Engineer: The target is a DNA-binding MarR family transcriptional regulator from Actinomycetospora, possibly just one domain, and the binder is a 77-residue minibinder.

Target: MLVAPALADRLLPAITALRRAVRRRTRDRLGVEHLPAGRVELLRAVEELPGAGVGAVARRLRLAENTVSTAVRAAVADGHLERRTDPADRRAVRLDLTDAARTRLRQWRTARSELVEDALRRLPDADRAVLEAAVPALERLLDAVEGA

Starting binder: SEEELRRRFERFLERNPDALEEFFRQLDEADLTEEEIAQAIFDFIRLFADLDDPDDIAAFIRWLAEALREWRRRRRR

Modelled complex:
């Protein structure tokens, strides 16, 4: 007798597979303009925390400060981040995105969005409607997981 | 492929000359638990490797282990 898998056992692998496929296809579409996932993650964290230092970024990413400091140094060398001394506290270093990094993030977001929109257009209308209705439920599930 | 993966690692090193050295120094100098070592490896992969396939991650970990052994040999000489 076969037992149908529980929703939890089907849902997360499906989400993971979808995220992996989108990431791979976005990388393929961008080619030489592609940013590694770790760089995108770093740049997004700095974007979301304007003027933050390495410590705040490391806390957001849940990574060791020295690991993030090394990544920041590489991002500065690549022209994606700038370090600035805080005028009010000379020991504090603040991080900002460069215009080059903002452009790269925009390109990444656009490529990902177009890829997913193209895929959605190929689905039957009924499937798109189910997915559209599912988004608020996924958001509530996320809240439930974080509030536990 | 493993050859394409190796080229990606080599390009990573060219763009991040200090990252691998700093990572190895952390592993060698700290008295880390197995859990802490695993977390450090995962953090390194997350930030510096552009990998999304379990087989590629496994290959990268094997490459990293060999690089660490070579790095240790150089330090003892």
């Amino acid at each position: 007798m076969l037992v149908a898998p529980a929703l939890a056992d089907r849902l997360l692998p499906a989400i993971t597979a979808l995220r992996r496929a989108v990431r791979r296809r976005t990388r393929d579409r961008l080619g030489v303009e592609h940013l590694p996932a770790g760089r995108v993650e770093l740049l997004r964290a700095v974007e979301e925390l304007p003027g933050a230092g390495v410590g705040a970024v490391a806390r957001r990413l849940r990574l060791a400060e020295n690991t993030v400091s090394t990544a920041v140094r590489a991002a500065v060398a690549d022209g994606h981040l700038e370090r600035r001394t805080d005028p009010a506290d000379r020991r504090a270093v603040r991080l900002d995105l460069t215009d080059a990094a903002r452009t790269r993030l925009r390109q990444w977001r656009t490529a990902r969005s177009e890829l997913v929109e193209d895929a959605l257009r190929r689905l039957p209308d009924a499937d798109r409607a189910v997915l559209e209705a599912a988004v608020p439920a996924l958001e509530r599930l996320l809240d439930a997981v974080e509030g536990a | 492929s493993e050859e394409e993966l190796r080229r990606r690692f080599e390009r990573f090193l060219e763009r991040n000359p200090d990252a691998l050295e700093e990572f190895f120094r952390q592993l060698d100098e700290a008295d880390l638990t197995e859990e802490e070592i695993a977390q450090a490896i995962f953090d390194f992969i997350r930030l510096f490797a552009d990998l999304d396939d379990p087989d590629d991650i496994a290959a990268f970990i094997r490459w990293l282990a060999e690089a660490l052994r070579e790095w240790r040999r150089r330090r003892r000489r």

What is the site like?

Analyst: It is mostly helical, with an arginine-rich stretch (Arg20, Arg23, Arg24, Arg27) and a less charged surface including Leu63, Thr67, Thr70 and Ala71. Every structure and binding effect here is computed, not measured.

Engineer: If we mutate the binder with Phe48→Tyr, do we lose affinity?

Analyst: Yes, predicted affinity falls. Phe48, in helix 3, rests against target Thr70 and Ala71. Tyrosine yields no reliable pose; perhaps its hydroxyl is hard to bury there.

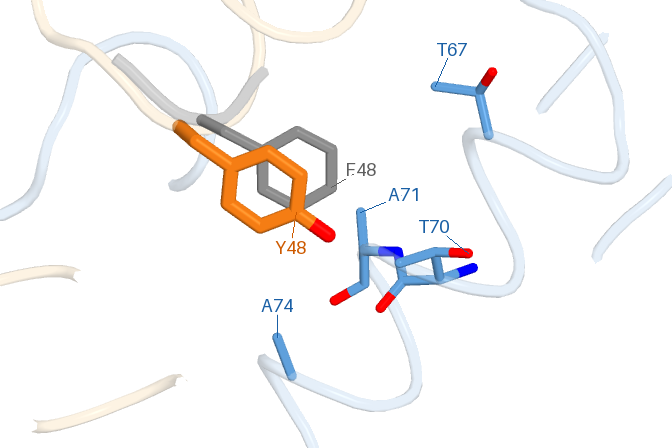
Phe48→Tyr near target Thr70 and Ala71, with old side chains gray, new ones orange and target residues blue. Dashes in these pictures mark polar contacts in a single prediction; the description keeps to bonds found in a majority of the models.

Engineer: True or false: Asp18→Leu/Arg46→Met would favor binding.

Analyst: False; it is predicted to disfavor binding. Asp18, in helix 2, only grazes target Arg73. Arg46, in helix 3, salt-bridges target Glu41, hydrogen-bonds to Leu61's backbone and leans on Leu63. Methionine cannot supply those polar bonds, though the variant's placement is uncertain.

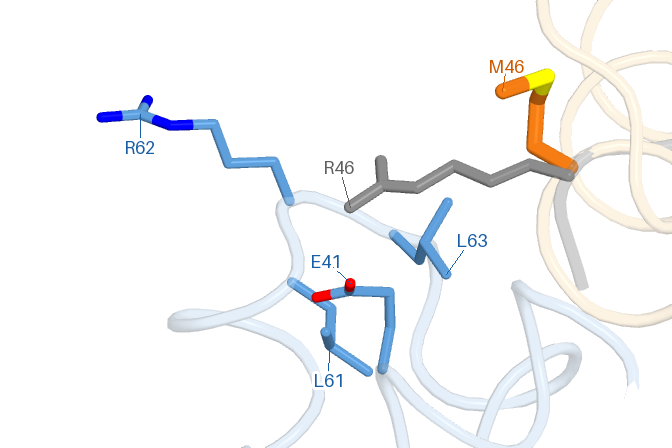
Arg46→Met near target Glu41, Leu61 and Leu63.

Engineer: If the running best acquires Ala40→Arg, which way does binding move?

Analyst: Sharply upward, most likely, so we carry it forward. Ala40, in helix 3, has no lasting contact, whereas the longer arginine reaches target Ala64. Binder Gln26 also gains a hydrogen bond to target Thr70, and Phe48 meets target Ala74, suggesting a closer overall fit.

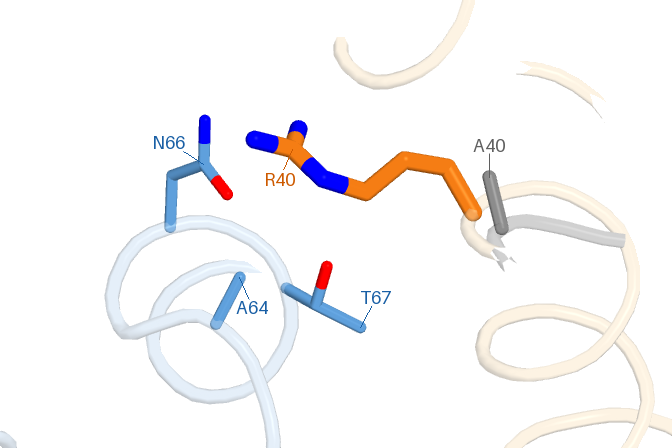
Ala40→Arg near target Ala64, Asn66 and Thr67.

Engineer: Is the Arg46→Trp version a better binder than the running best?

Analyst: No, it is predicted to be much poorer. Tryptophan trades arginine's contacts for packing against target Ala37 and a backbone hydrogen bond with Gly38. The binder shifts, losing the newly gained contacts with target Thr70 and Ala74.

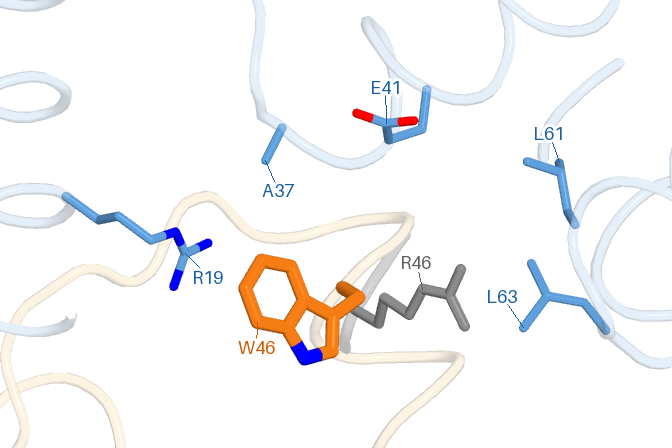
Arg46→Trp near target Ala37, Glu41 and Leu63.

Engineer: Is Asp50→Ile/Asp53→Tyr likely to harm binding?

Analyst: Yes, likely very harmful. Both lie in the loop after helix 3. Asp50 salt-bridges target Arg23 and Arg27 and hydrogen-bonds to His34 and Ala37's backbone; Asp53 just brushes target Arg20. No convincing complex emerges, plausibly because the arginines lose their negative partners.

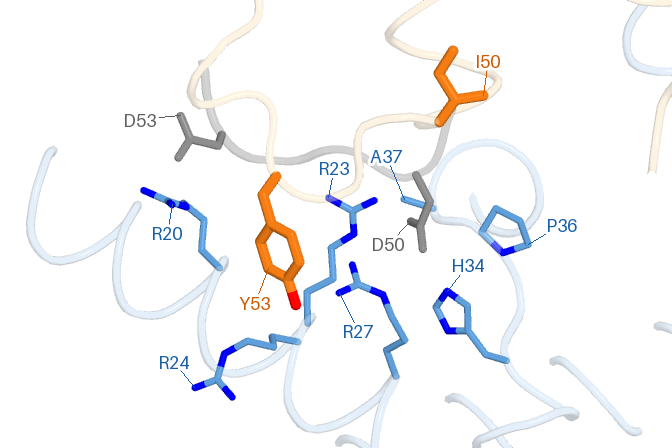
Asp50→Ile/Asp53→Tyr, overlaid on the earlier pose, near target Arg20, Arg23 and Arg27.

Engineer: Does Arg46→Pro cost us affinity?

Analyst: Yes, modelled affinity falls. Proline, which tends to distort helices, replaces arginine's contacts with a backbone hydrogen bond to target Gly38. The binder moves, and its Leu47 and Phe48 leave target Leu63 and Thr70, respectively.

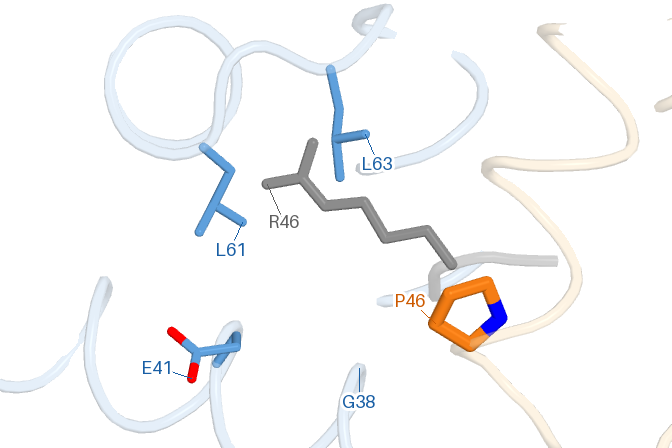
Arg46→Pro near target Gly38, Glu41 and Leu63.

Engineer: True or false: Asp50→Ser/Asp53→Asn would favor binding.

Analyst: False; it is expected to disfavor binding strongly. Ser50 touches target Arg27 and bonds to it through the backbone, but the salt bridges vanish, and Asn53 finds no steady partner. Polarity alone apparently cannot replace this loop's charge.

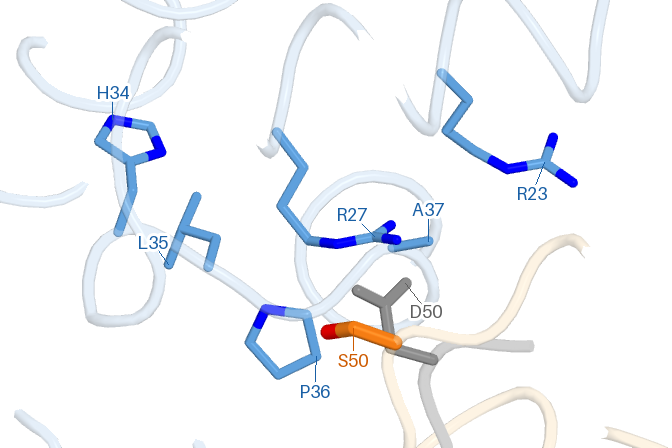
Asp50→Ser near target Arg23, Arg27 and His34.

Engineer: Which way would Phe48→Tyr/Asp52→Glu move binding?

Analyst: Steeply downward, most likely. Loop residue Asp52 lies against target Arg20 and salt-bridges Arg23. Glutamate keeps the charge with a longer reach, yet the pose becomes unreliable. Tyr48 is already unfavorable alone, so glutamate's share is unclear.

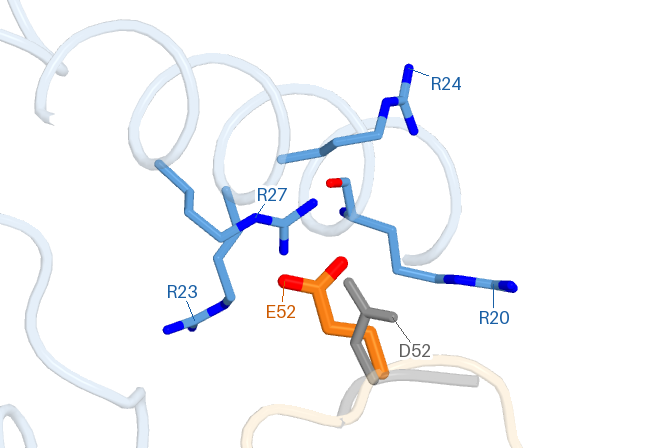
Asp52→Glu near target Arg20 and Arg23.

Engineer: Does Asp43→Glu/Asp52→Asn make a better binder?

Analyst: No, a much poorer one in the prediction. Glu43, in helix 3, stays against target Leu63 and adds a hydrogen bond to Ala64's backbone. Asn52 hydrogen-bonds to target Arg20 and Arg23 but forfeits the salt bridge, which may outweigh those additions.

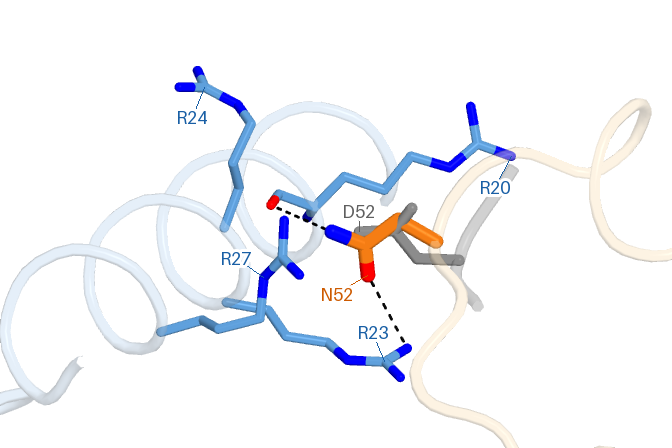
Asp52→Asn near target Arg20 and Arg23.

Engineer: Is Glu22→Asp/Leu47→Phe likely to be harmful?

Analyst: Yes, likely severely. Glu22, in helix 2, skims target Thr70 and Arg73, while Leu47, in helix 3, nestles against target Leu63 and Thr67. The variant has no dependable placement. The ring may be too bulky, but this step doesn't isolate it.

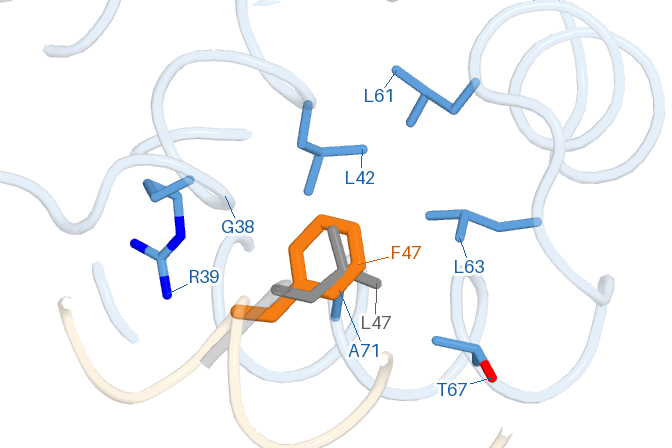
Leu47→Phe near target Leu63 and Thr67.

Engineer: If we make Glu22→Lys/Gln26→Met, do we lose affinity?

Analyst: Yes, predicted affinity drops steeply. Lys22 brings positive charge beside target Arg73, presumably causing repulsion. Met26, also in helix 2, keeps glutamine's contact with target Asn66 but loses its hydrogen bond to Thr70.

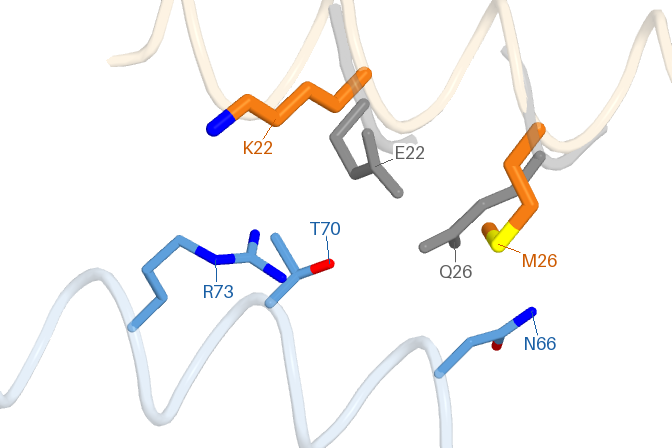
Glu22→Lys/Gln26→Met near target Asn66, Thr70 and Arg73.

Engineer: True or false: Arg40→Asn/Asp53→Glu would favor binding.

Analyst: False; computed binding is far weaker. Asn40 hydrogen-bonds to target Thr67 but gives up Ala64, while Glu53 remains marginal to target Arg20. Losing arginine's reach seems the likelier cause.

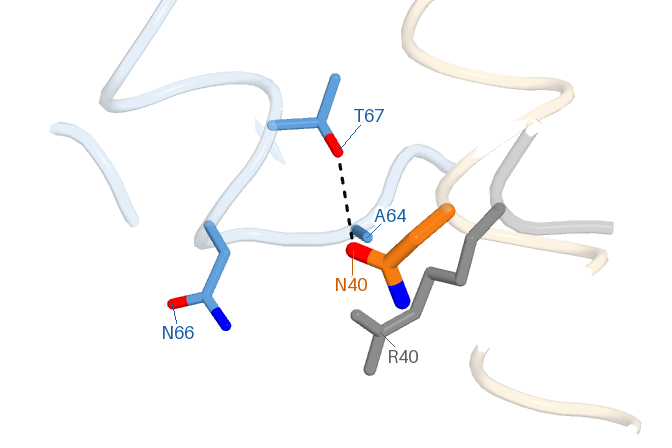
Arg40→Asn near target Ala64 and Thr67.

Engineer: Suppose the running best acquires Ala19→Ser/Gln26→Asn. Where does binding go?

Analyst: Upward, most likely, and both mutations are kept. Ser19, in helix 2, lightly touches target Thr70, as alanine does, and now Ala74. Asn26 stays against target Asn66 without bonding to Thr70. These contacts don't explain the gain.

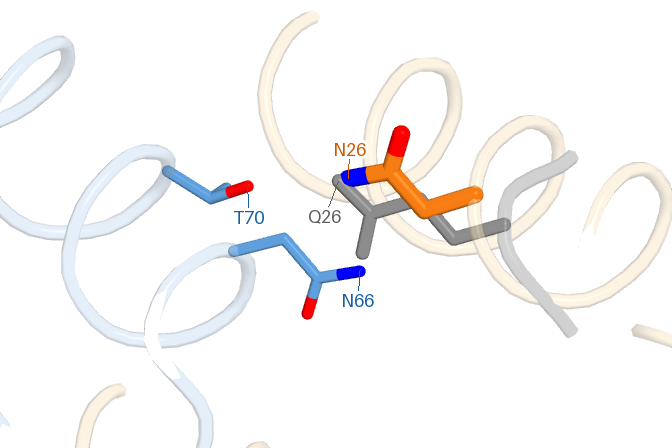
Gln26→Asn near target Asn66 and Thr70.

Engineer: Is the Arg46→His/Leu47→Val version a better binder?

Analyst: No, it is modelled as much poorer, with no trustworthy pose. Histidine probably cannot reproduce arginine's salt bridge to target Glu41, and the shorter valine may underfill leucine's space among target Gly38, Leu63 and Thr67.

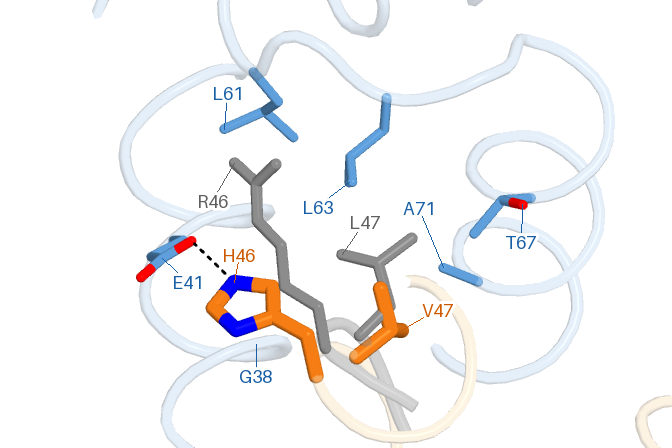
Arg46→His/Leu47→Val near target Gly38, Glu41, Leu63 and Thr67.

Engineer: Is Glu22→Pro/Arg40→Tyr likely to hurt?

Analyst: Yes, a large loss is predicted. In the running best, Glu22 now hydrogen-bonds to target Thr70 and salt-bridges Arg73, while Arg40 touches target Ala64 and hydrogen-bonds to Asn66. The variant finds no clear placement. Both side chains are replaced, and proline may also bend helix 2.

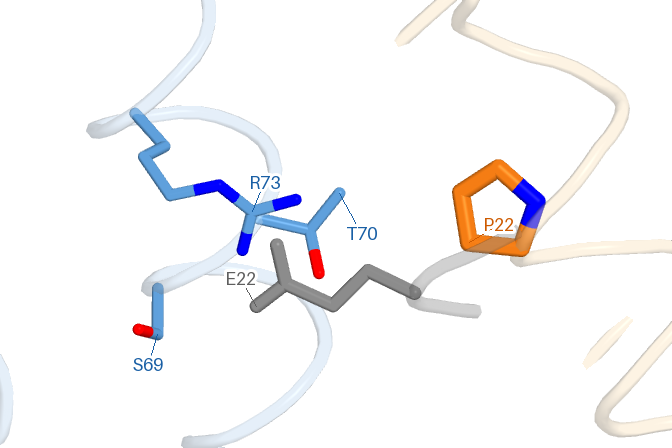
Glu22→Pro near target Thr70 and Arg73.

Engineer: Do we lose affinity with Arg46→Glu?

Analyst: Yes, expected affinity falls sharply, and the pose is uncertain. An acid replaces the salt-bridge partner of target Glu41, probably turning attraction into repulsion.

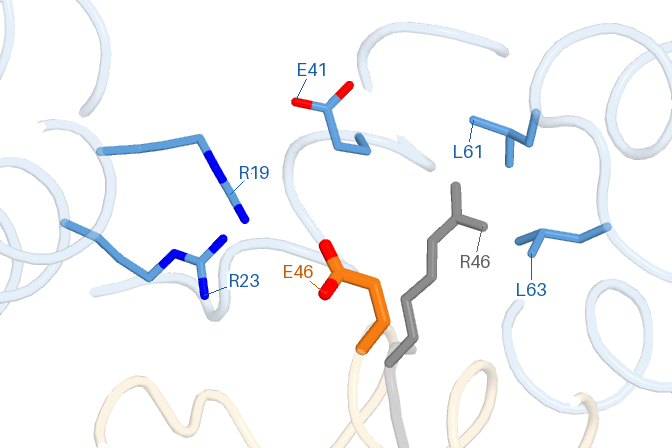
Arg46→Glu near target Glu41, Leu61 and Leu63.

Engineer: True or false: Ile45→Leu/Arg46→Trp would favor binding.

Analyst: True, by prediction, and both are kept. Position 45, in helix 3, has no persistent target contact either way. Trp46 gives up the salt bridge but spreads across target Ala37, Gly38, Glu41 and Leu63, with a backbone hydrogen bond to Gly38. Binder Leu47 trades target Thr67 for Ala71, and Asp52 gains a salt bridge to target Arg27. Tryptophan's earlier loss comes without Leu45, Ser19 or Asn26, so any of these may help it settle.

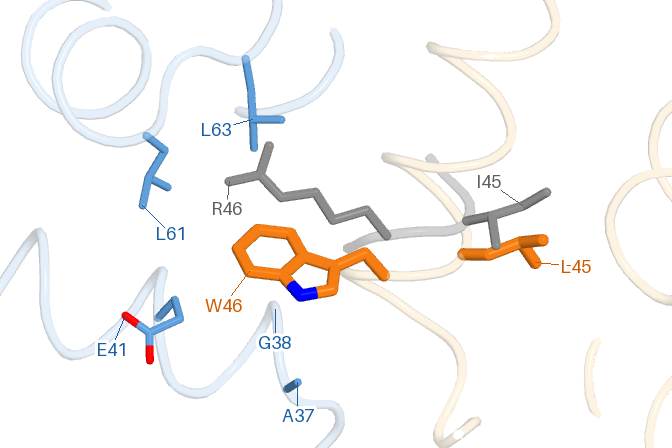
Ile45→Leu/Arg46→Trp near target Ala37, Gly38, Glu41 and Leu63.

Engineer: Which design is best overall?

Analyst: The one carrying Ala19→Ser/Gln26→Asn/Ala40→Arg/Ile45→Leu/Arg46→Trp. It is predicted to bind far better than the start, with a confidently modelled interface.

Final binder: SEEELRRRFERFLERNPDSLEEFFRNLDEADLTEEEIAQRIFDFLWLFADLDDPDDIAAFIRWLAEALREWRRRRRR

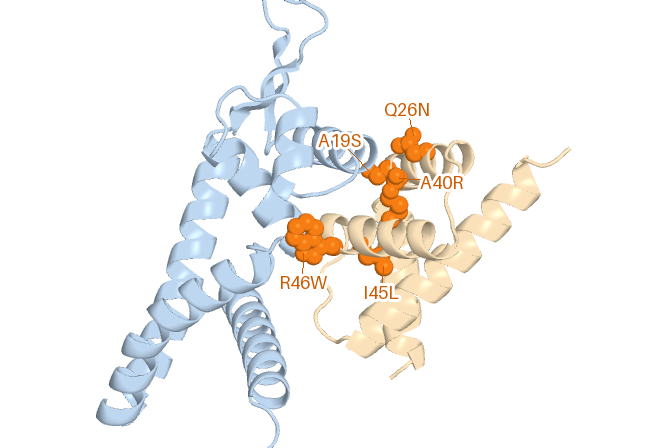
The final complex, with the target pale blue, the binder pale orange and side chains that differ from the start as orange spheres.

Engineer: What does this target want from a binder?

Analyst: The predictions favor hydrophobic packing from helix 3, flanked by acids. Binder Leu47 fits against target Gly38, Leu63 and Ala71, and Phe48 against target Thr70, Ala71 and Ala74. Binder Asp50 and Asp52 pair with the target's Arg23 and Arg27 patch, and Glu22 with target Arg73. Arg40, reaching target Ala64, is the clearest single gain. Binder position 46 suits arginine for its salt bridge, or tryptophan for broad packing, though the latter is favored only alongside Leu45, Ser19 and Asn26.

They disfavor tyrosine at binder position 48 and glutamate or proline at 46. Less certainly, since the evidence comes from paired mutations, they also argue against neutralizing the acidic loop, resizing Leu47 or placing positive charge at 22.